User: The target is a SUF system FeS assembly protein of the NifU family, from a Bacteria candidate phylum; the sequence may be one domain of it.
Target sequence: MDDLYRSELMEIYKDPSHHGNLNNPSVVLEKQNAFCGDKLHLSIKIKNNIIEDAKFEGSLCFVSIIGAEFLIEEIIGKTIEEAKKIDQKKLLELINLNLSTSRVACATLTLKALQEALKKYDKKD
Starting binder sequence: NLSEASAELRALAERKLSFALHHSDPDQIEQDAIFGLFDVIKEGIKLGMTKEEVRAIAREALEEFRDDFPDFDEIMEEFEEALDFFFN

The predicted pose of the binder on its target:
Amino acid sequence: MDDLYRSELMEIYKDPSHHGNLNNPSVVLEKQNAFCGDKLHLSIKIKNNIIEDAKFEGSLCFVSIIGAEFLIEEIIGKTIEEAKKIDQKKLLELINLNLSTSRVACATLTLKALQEALKKYDKKD
Amino acid sequence: NLSEASAELRALAERKLSFALHHSDPDQIEQDAIFGLFDVIKEGIKLGMTKEEVRAIAREALEEFRDDFPDFDEIMEEFEEALDFFFN
């Protein structure tokens, strides 16, 4: 990993832009990674079929926070259908790290939460 | 209580370094150790510890694993840089 990219990831980890809770979310979801013990609370605001905002918090390791930040940057402004197309391969490409197989679950925790949250939101229709 | 916080942080550091050695793909061991040390630093800050307290605890844990990491000196250097960065 080059020094500039590592510095960018460290800045994200120090002050994640999407950390927190939304006041009036359209859907919330909690997810836990049994392997590493990370716990995530994801809140999403959806308006007119567009993901308007999303925030996360919880007990999360470095890789989990990086995964959450890159995913949320990708989904804001997309339609629900566009966000549903994001898979593990796409998210790992966005993160642009060579991760141990054991770390992939950390990186994708928020993606799994997003997928479940969007299913939950659809059922409310 | 500093004694409890120090024990918790030491245990965390040992778990993160052991995880890197036992559960990382071989070419990712150094990176995973460094990422684990980032978690240790942030936990130390959350526990209200000083930079010097976190340094002492993490360096002791690292020294236990010196012979396990062929890139030990690089890991130590990256830890020191991250320590300064996250406490700044």
Every structure and outcome discussed here is a computed prediction, not a measurement. Does the mutant with arginine in place of Ser24 enhance binding of the binder to the target?

Reply: No, it is predicted to reduce binding, so the starting design stays the best so far. Ser24 sits in the loop after helix 1, just within reach of the target's Ser100 and Ser102. Arg24 finds no steady target contact. Nearby, the backbone hydrogen bonds from His23 to Ser102 and from Asp25 to Ser100 disappear, while the backbone of Asp32 gains one to Arg103. A likely reason is that a long, charged side chain is too bulky for this close-fitting loop.

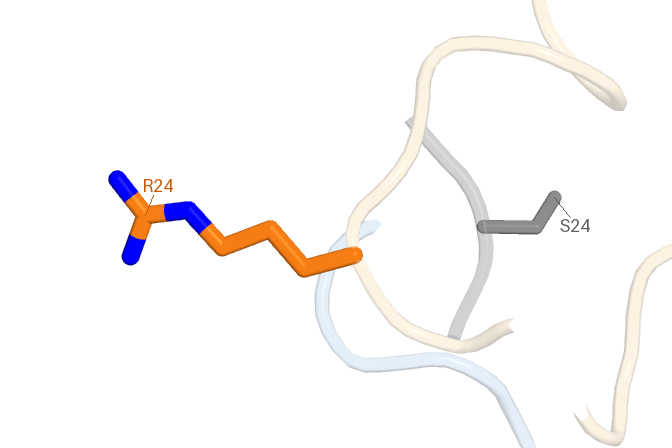
Arginine in place of Ser24, with the old side chain in gray and the new one in orange; no target residue, which would be blue, is close enough to be drawn. Here and below, any dashes link polar atoms that lie close in one sampled model; the discussion ignores those that don't recur across predictions.

User: Take the starting design again, with glutamate in place of Asp25, arginine in place of Gln28, lysine in place of Phe38 and asparagine in place of Glu78. Does this reduce binding?

Reply: Yes, by a large margin in the predictions, and the start is kept. Asp25, in the loop, holds the target's Ser100 and Thr101. On helix 2, Gln28 lies against Asn98 and Ser100, and Phe38 against Met10, Tyr13 and Phe62. Glu78, on helix 4, forms a salt bridge with Arg6. The mutant has no reliable modelled placement, so its new contacts can't be read. Lysine's charge probably suits the greasy surroundings of Phe38 poorly, but the four mutations can't be separated.

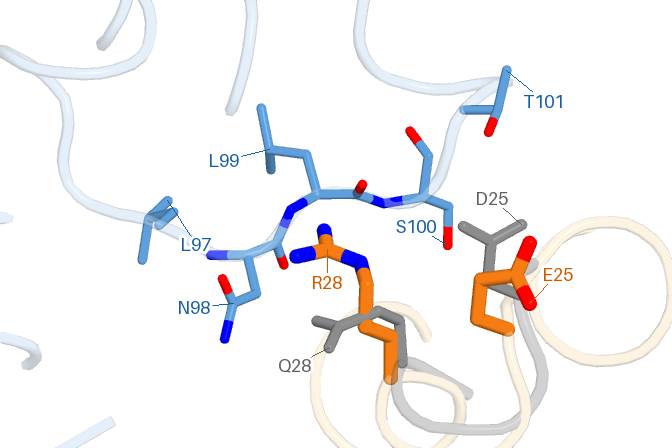
Glutamate in place of Asp25 and arginine in place of Gln28, laid onto the earlier pose near the target's Asn98, Leu99, Ser100 and Thr101.

User: Predict the outcome of glutamine in place of Glu81 on complex formation, again from the start.

Reply: Complex formation is predicted to be essentially unaffected, and the start remains the best design so far. Glu81 is on helix 4 and has no steady contact with the target in this design. Gln81 has none either. Losing a negative charge here presumably costs little because the charge isn't engaged.

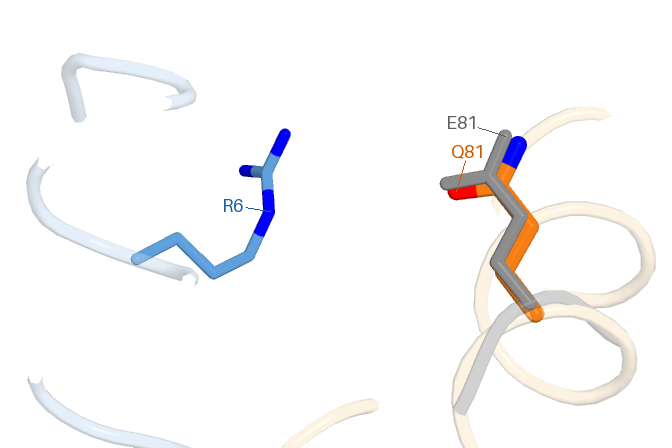
Glutamine in place of Glu81, with the target's Arg6.

User: And asparagine in place of His23, at the end of helix 1? Does that mutant enhance binding?

Reply: No, binding is predicted to be about the same, and the start is still kept. His23 reaches the target through its backbone, which hydrogen-bonds to Ser102. Asn23 keeps that bond. Since the backbone does the work, the side chain can probably change here without much effect.

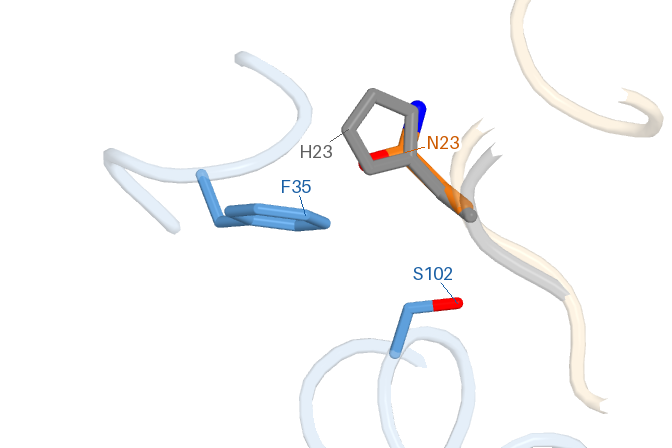
Asparagine in place of His23, with the target's Phe35 and Ser102.

User: Now four mutations on the start: arginine in place of Glu14, phenylalanine in place of Gln28, tyrosine in place of Phe38 and methionine in place of Lys42. Do they reduce binding?

Reply: No, together they are predicted to improve it, and this mutant becomes the best design so far. Position 14, on helix 1, has no steady target contact before or after. The other three are on helix 2. Phe28 still packs against the target's Asn98 and Ser100 and adds Leu99. Tyr38 keeps Met10, Tyr13 and Phe62. Met42 still lies on Tyr13 but gives up lysine's hydrogen bond to that residue's backbone.

Around them, His23 now packs on the target's Phe35, Asp32 gains a backbone hydrogen bond to Arg103, and Asp25 exchanges its Ser100 contacts for a bond to the Thr101 side chain. More nonpolar surface at 28 may help, but no single mutation can claim the gain.

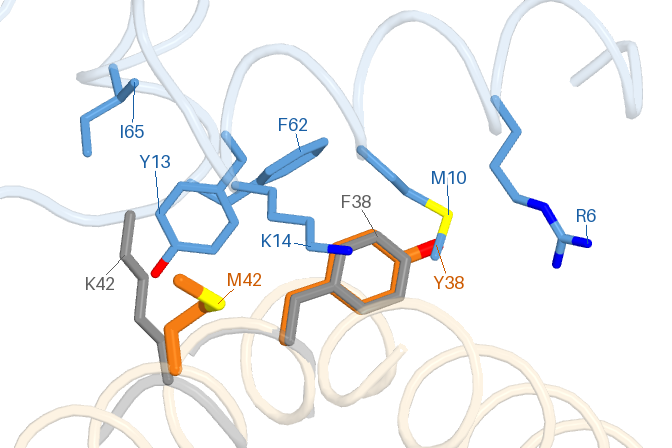
Tyrosine in place of Phe38 and methionine in place of Lys42, near the target's Met10, Tyr13 and Phe62.

User: From this new best, predict the outcome of leucine in place of Phe35, glutamate in place of Asp39, alanine in place of Glu81 and glycine in place of Ala82.

Reply: Complex formation is predicted to be disfavoured, so the four mutations are dropped. On helix 2, Phe35 packs on the target's Phe62 and Val63; Leu35 keeps only Phe62. Glu39 loses Asp39's hydrogen bond to Tyr13 but gains a salt bridge with Arg103. On helix 4, Glu81 now pairs with Arg6, which Ala81 cannot do, while Gly82, like Ala82, only grazes Met10. His23 also loses the target's Phe35, and Asp32 loses some of its hold on Arg103. Leucine's smaller surface may contribute, though the group doesn't prove it.

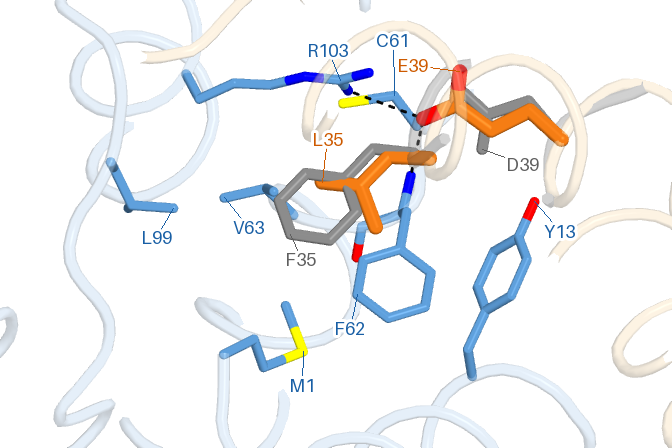
Leucine in place of Phe35 and glutamate in place of Asp39, near the target's Phe62, Val63 and Arg103.

User: Does the best design so far bind better with asparagine in place of Asp25, tyrosine in place of Asp32, valine in place of Tyr38 and tryptophan in place of Phe86?

Reply: No, binding is predicted to be far weaker, and the best design is unchanged. Asp25 hydrogen-bonds to the target's Thr101. Asp32, on helix 2, bonds to Ser100 and forms a salt bridge with Arg103. Tyr38 packs on Met10, Tyr13 and Phe62, and Phe86, on helix 4, on Met10, Tyr13 and Lys14. No trustworthy pose emerges for the mutant. One plausible cost is that Tyr32 has no negative charge to offer Arg103, but any of the four could matter.

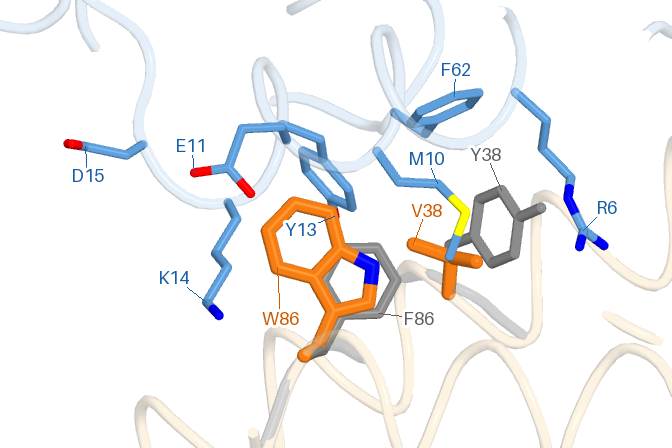
Tryptophan in place of Phe86 and valine in place of Tyr38, laid onto the earlier pose near the target's Met10, Tyr13, Lys14 and Phe62.

User: Take glutamate in place of Asp39 alone, on the best design so far. Does it reduce binding?

Reply: No, binding is predicted to hold at about the same level, and Asp39 stays. Aspartate's side chain bonds to the target's Tyr13 and to the backbone of Phe62, and it packs on Cys61. Glu39 gives up Tyr13, keeps the Phe62 bond and Cys61, and adds packing on Phe62 plus a salt bridge with Arg103. His23 loses its packing on the target's Phe35. The gains and losses seem to balance, so this mutation alone doesn't explain the earlier decline of the group that contained it.

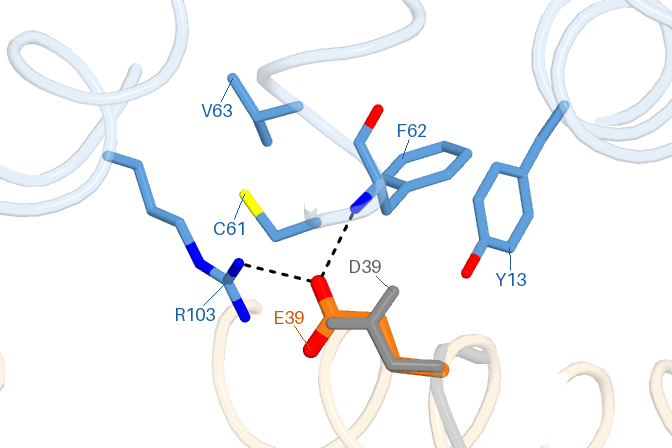
Glutamate in place of Asp39, with the target's Tyr13, Cys61, Phe62 and Arg103.

User: Predict the outcome of glutamate in place of Gln31, phenylalanine in place of Glu78, glutamine in place of Ala82 and phenylalanine in place of Asn88.

Reply: Complex formation is predicted to be strongly disfavoured, and the best design stands. Gln31, on helix 2, uses its side chain to bond to the backbone of the target's Asn98. On helix 4, Glu78 pairs with Arg6 and Ala82 sits lightly near Met10. Asn88, at the chain's end, bonds through its backbone to Lys14. The model can't place this mutant reliably. Phe78 cannot replace the salt bridge with Arg6, which may be part of the cost.

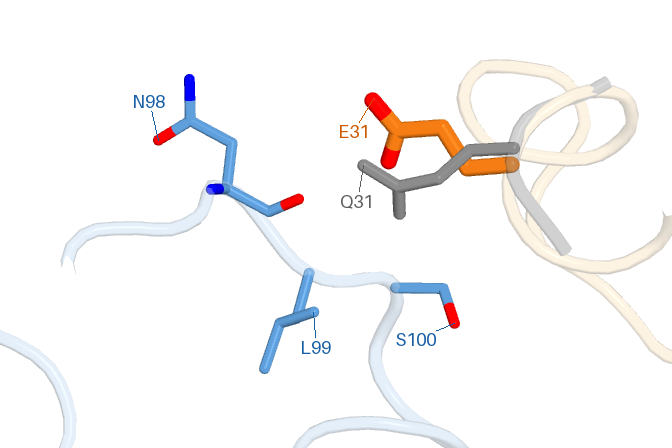
Glutamate in place of Gln31, laid onto the earlier pose near the target's Asn98, Leu99 and Ser100.

User: Does a mutant with arginine in place of Glu78, leucine in place of Ala82, leucine in place of Phe85 and isoleucine in place of Asn88 enhance binding?

Reply: No, it is predicted to reduce binding greatly, and it is set aside. Arg78 now sits near the target's Arg6, so a salt bridge becomes a meeting of like charges. Leu82 gains packing on Met10. Leu85 keeps Met10 and the backbone bond to Lys14 but loses Glu11, and Ile88 loses its own backbone bond to Lys14. The binder's Phe35 picks up packing on Arg103. Charge repulsion at 78 is a reasonable suspect, though not an isolated one.

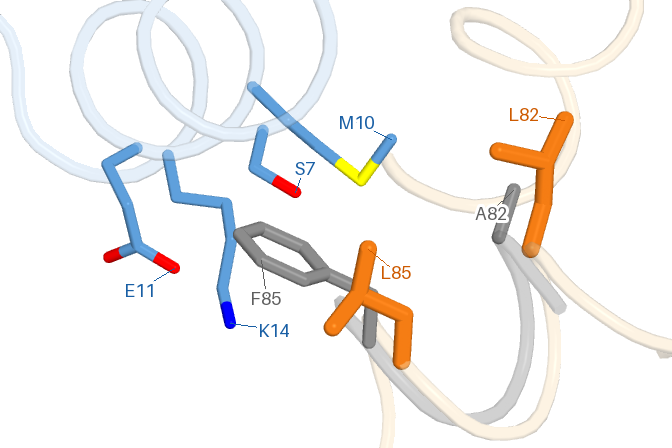
Leucine in place of Phe85 and leucine in place of Ala82, near the target's Met10, Glu11 and Lys14.

User: What about isoleucine in place of Gln31, histidine in place of Phe35, valine in place of Asp39 and lysine in place of Met42, all on helix 2? Do they reduce binding?

Reply: Yes, the predicted loss is large, and the best design so far is retained. Before the change, Gln31 bonds to the backbone of the target's Asn98, Phe35 packs on Phe62 and Val63, Asp39 bonds to Tyr13 and the Phe62 backbone, and Met42 rests on Tyr13. The mutant's pose is too uncertain to show what replaces these. Isoleucine and valine have no polar side-chain groups to restore the lost hydrogen bonds, which probably hurts, but the shares can't be divided.

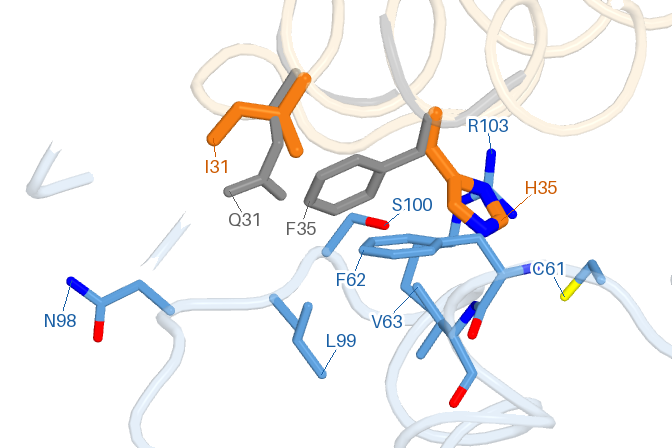
Histidine in place of Phe35 and isoleucine in place of Gln31, laid onto the earlier pose near the target's Phe62, Val63 and Asn98.

User: Predict the outcome of histidine in place of Phe86 alone.

Reply: Complex formation is predicted to be strongly disfavoured, so Phe86 stays. Phe86 packs on the target's Met10, Tyr13 and Lys14 from the end of helix 4. His86 keeps only Lys14, and the neighbouring backbone bond from Asn88 to Lys14 is lost too. Histidine is ring-shaped but more polar, which likely suits this greasy contact less well.

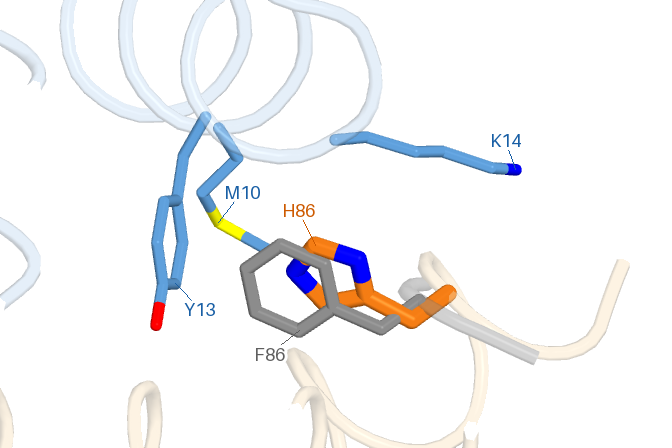
Histidine in place of Phe86, with the target's Met10, Tyr13 and Lys14.

User: Does the mutant with phenylalanine in place of Lys16, lysine in place of Phe19, lysine in place of His23 and asparagine in place of Asp32 enhance binding?

Reply: No, it is predicted to reduce binding, and the best design doesn't change. The first three positions are on helix 1. Lys16 only skims the target's Cys61, and Phe16 makes no steady contact. Lys19 loses Phe19's packing on the target's Phe35 and Ser102, and Lys23 loses His23's packing on that same Phe35. Asn32 keeps hydrogen bonds to Ser100 and Arg103 but not the salt bridge. The binder's Phe35 gains packing on Arg103, while Asp25 loses its bonds to Thr101. Neutral asparagine can't pair with Arg103's charge, a probable cost among several.

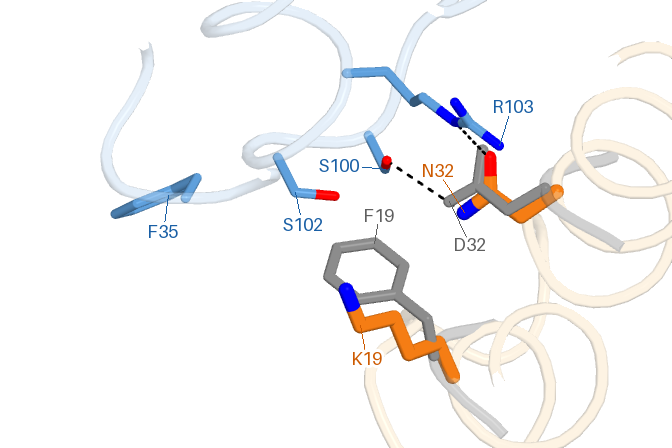
Asparagine in place of Asp32 and lysine in place of Phe19, near the target's Phe35, Ser100, Ser102 and Arg103.

User: Does tyrosine in place of Met42 reduce binding?

Reply: Yes, a loss is predicted, and Met42 is kept. Tyr42 still packs on the target's Tyr13, as Met42 does, but the binder's Tyr38 loses its own packing there. The bulkier ring may crowd its neighbour.

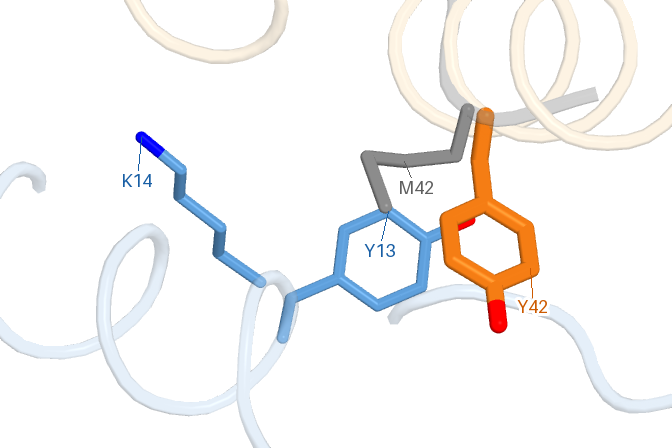
Tyrosine in place of Met42, with the target's Tyr13 and Lys14.

User: Predict the outcome of methionine in place of Phe86.

Reply: Complex formation is predicted to be disfavoured, though less severely than with histidine there, and Phe86 remains. Met86 keeps the target's Met10 and Tyr13 but loses Lys14. His23 and Tyr38 also lose packing, on Phe35 and Tyr13 respectively, and Glu78 comes near the like-charged Asp3. Methionine is nonpolar but has no aromatic ring, so greasiness alone seems not to be enough.

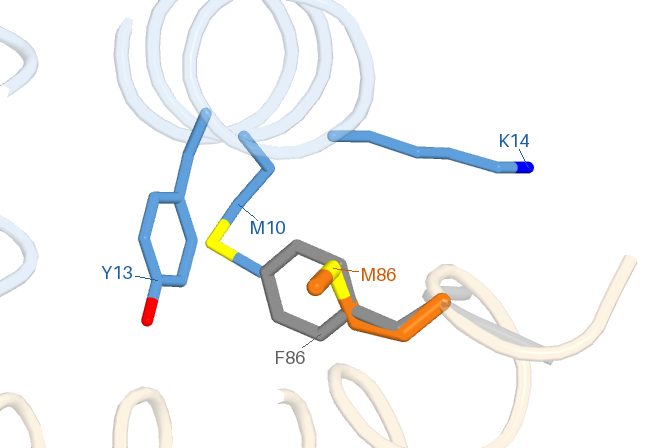
Methionine in place of Phe86, with the target's Met10, Tyr13 and Lys14.

User: Does phenylalanine in place of Met42 enhance binding?

Reply: No, it is predicted to reduce binding sharply, so Met42 stays again. Phe42 packs on the target's Tyr13 just as Met42 does, and no other contact change appears. The contacts therefore don't explain the size of the drop. A rigid ring fitting worse than a flexible chain is only a possibility.

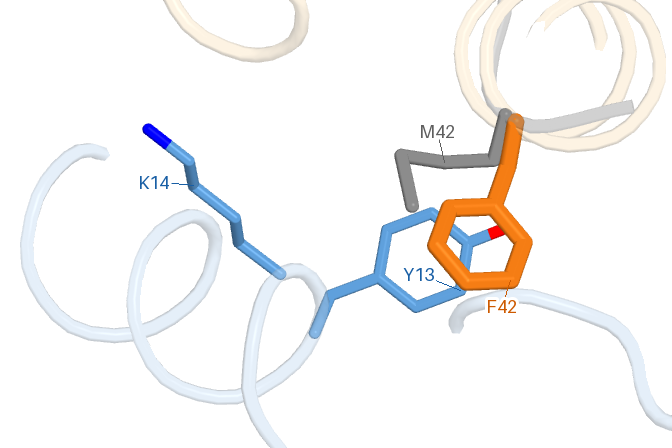
Phenylalanine in place of Met42, with the target's Tyr13 and Lys14.

User: Do arginine in place of Phe28, serine in place of Asp39, and tyrosine in place of both Phe85 and Phe86 reduce binding?

Reply: Yes, the predicted reduction is large, and the best design so far holds. Arg28 keeps the target's Asn98 and Ser100 but loses Leu99. Ser39 keeps the bond to Tyr13 but loses Cys61 and the Phe62 backbone. Tyr85 retains its contacts and adds packing on Lys14; Tyr86 also retains its packing and adds a bond to the Met10 backbone. Elsewhere, Phe19 gains Arg103 and Asp25 gains Ser100, but Lys16 now sits near the like-charged Arg103. Serine's short side chain may reach too little, though added contacts at 85 and 86 clearly don't rescue the group.

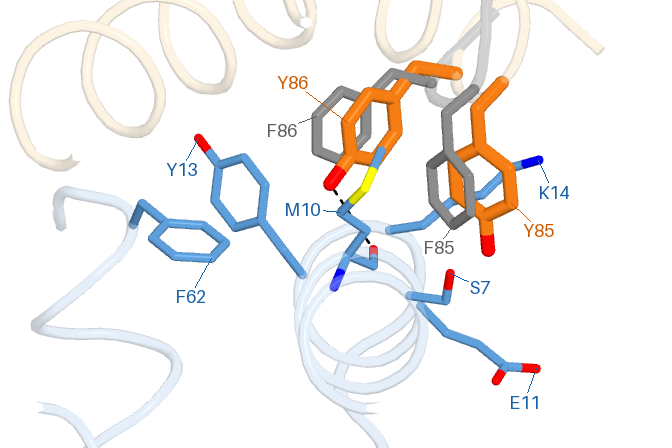
Tyrosine in place of Phe86 and tyrosine in place of Phe85, near the target's Met10, Glu11, Tyr13 and Lys14.

User: Predict the outcome of methionine in place of Gln31, glutamate in place of Asp32, phenylalanine in place of Tyr38 and tyrosine in place of Glu78.

Reply: Complex formation is predicted to be strongly disfavoured, and none of the four is carried forward. Met31 packs on the target's Asn98 but loses the bond to its backbone. Glu32 keeps Ser100 and the Arg103 salt bridge, without the backbone bond to Arg103. Phe38 keeps all of Tyr38's packing. Tyr78 packs on Arg6 instead of pairing with its charge. Phe85 gains Lys14, but His23 loses the target's Phe35, Asp25 loses Thr101, and Lys16 nears Arg103. The missing charge at 78 may matter, but the group leaves that open.

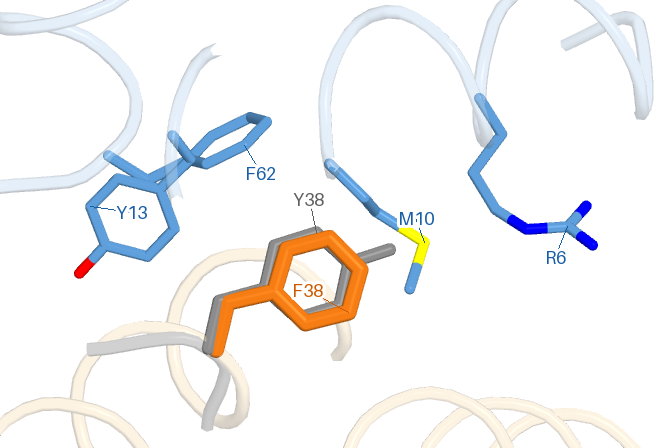
Phenylalanine in place of Tyr38, with the target's Arg6, Met10, Tyr13 and Phe62.

User: Does glutamate in place of Asp25, alone on the best design so far, enhance binding?

Reply: Yes, it is predicted to enhance binding, and this mutant becomes the best design so far. Glu25 keeps both of Asp25's hydrogen bonds to the target's Thr101, one to its backbone and one to its side chain, and adds packing on Ser100. Glu81 loses its salt bridge with Arg6, evidently a tolerable price. The slightly longer side chain probably covers more surface while keeping its negative charge.

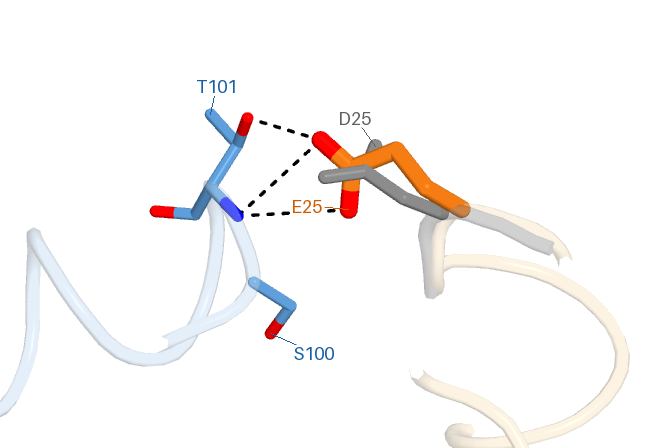
Glutamate in place of Asp25, with the target's Ser100 and Thr101.

User: Which design is the overall best, then?

Reply: It is this last mutant, predicted to bind better than the start. It carries Arg14, Glu25, Phe28, Tyr38 and Met42.
Final binder sequence: NLSEASAELRALARRKLSFALHHSEPDFIEQDAIFGLYDVIMEGIKLGMTKEEVRAIAREALEEFRDDFPDFDEIMEEFEEALDFFFN

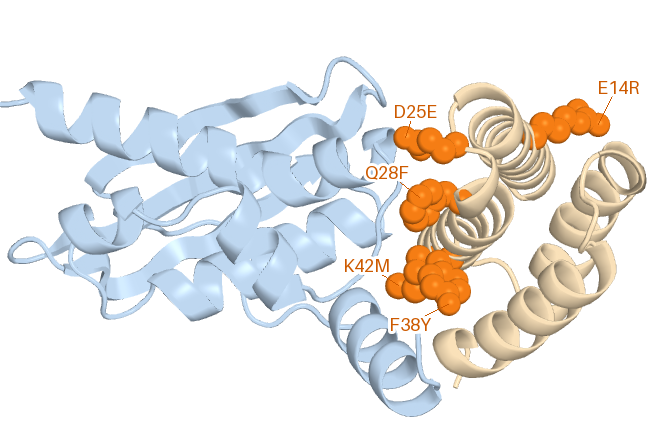
The whole final complex, with the target in pale blue, the binder in pale orange and the side chains that differ from the start as orange spheres.

User: What does this target want from a binder?

Reply: The predictions favor a greasy, partly aromatic face framed by well-placed acids. The clearest single position is 86: phenylalanine is preferred against the target's Met10, Tyr13 and Lys14, and both histidine and methionine cost binding when tried alone. At 42, flexible methionine is favored over tyrosine or phenylalanine, even though all three touch Tyr13.

At 25, keep an acid. Glutamate beats aspartate on its own in the improved design, although it also appeared in an early group that failed. At 39, aspartate and glutamate are about equal, so an acid that bonds to the Phe62 backbone is a sound choice. Keep the loop at 24 small, since arginine there is predicted to hurt.

Other preferences are less certain because the mutations came in groups. An aromatic at 38 and phenylalanine at 28 belong to the improved design, and phenylalanine at 19, 35 and 85 also supplies nonpolar contact. Asp32 facing Arg103, Glu78 facing Arg6 and Gln31 bonding to the Asn98 backbone all look worth keeping, as every group that replaced one of them fared worse. Avoid placing positive charge near Arg6 or Arg103, and don't judge a mutation by contacts alone: phenylalanine at 42 keeps its contact and is still predicted to bind far less well.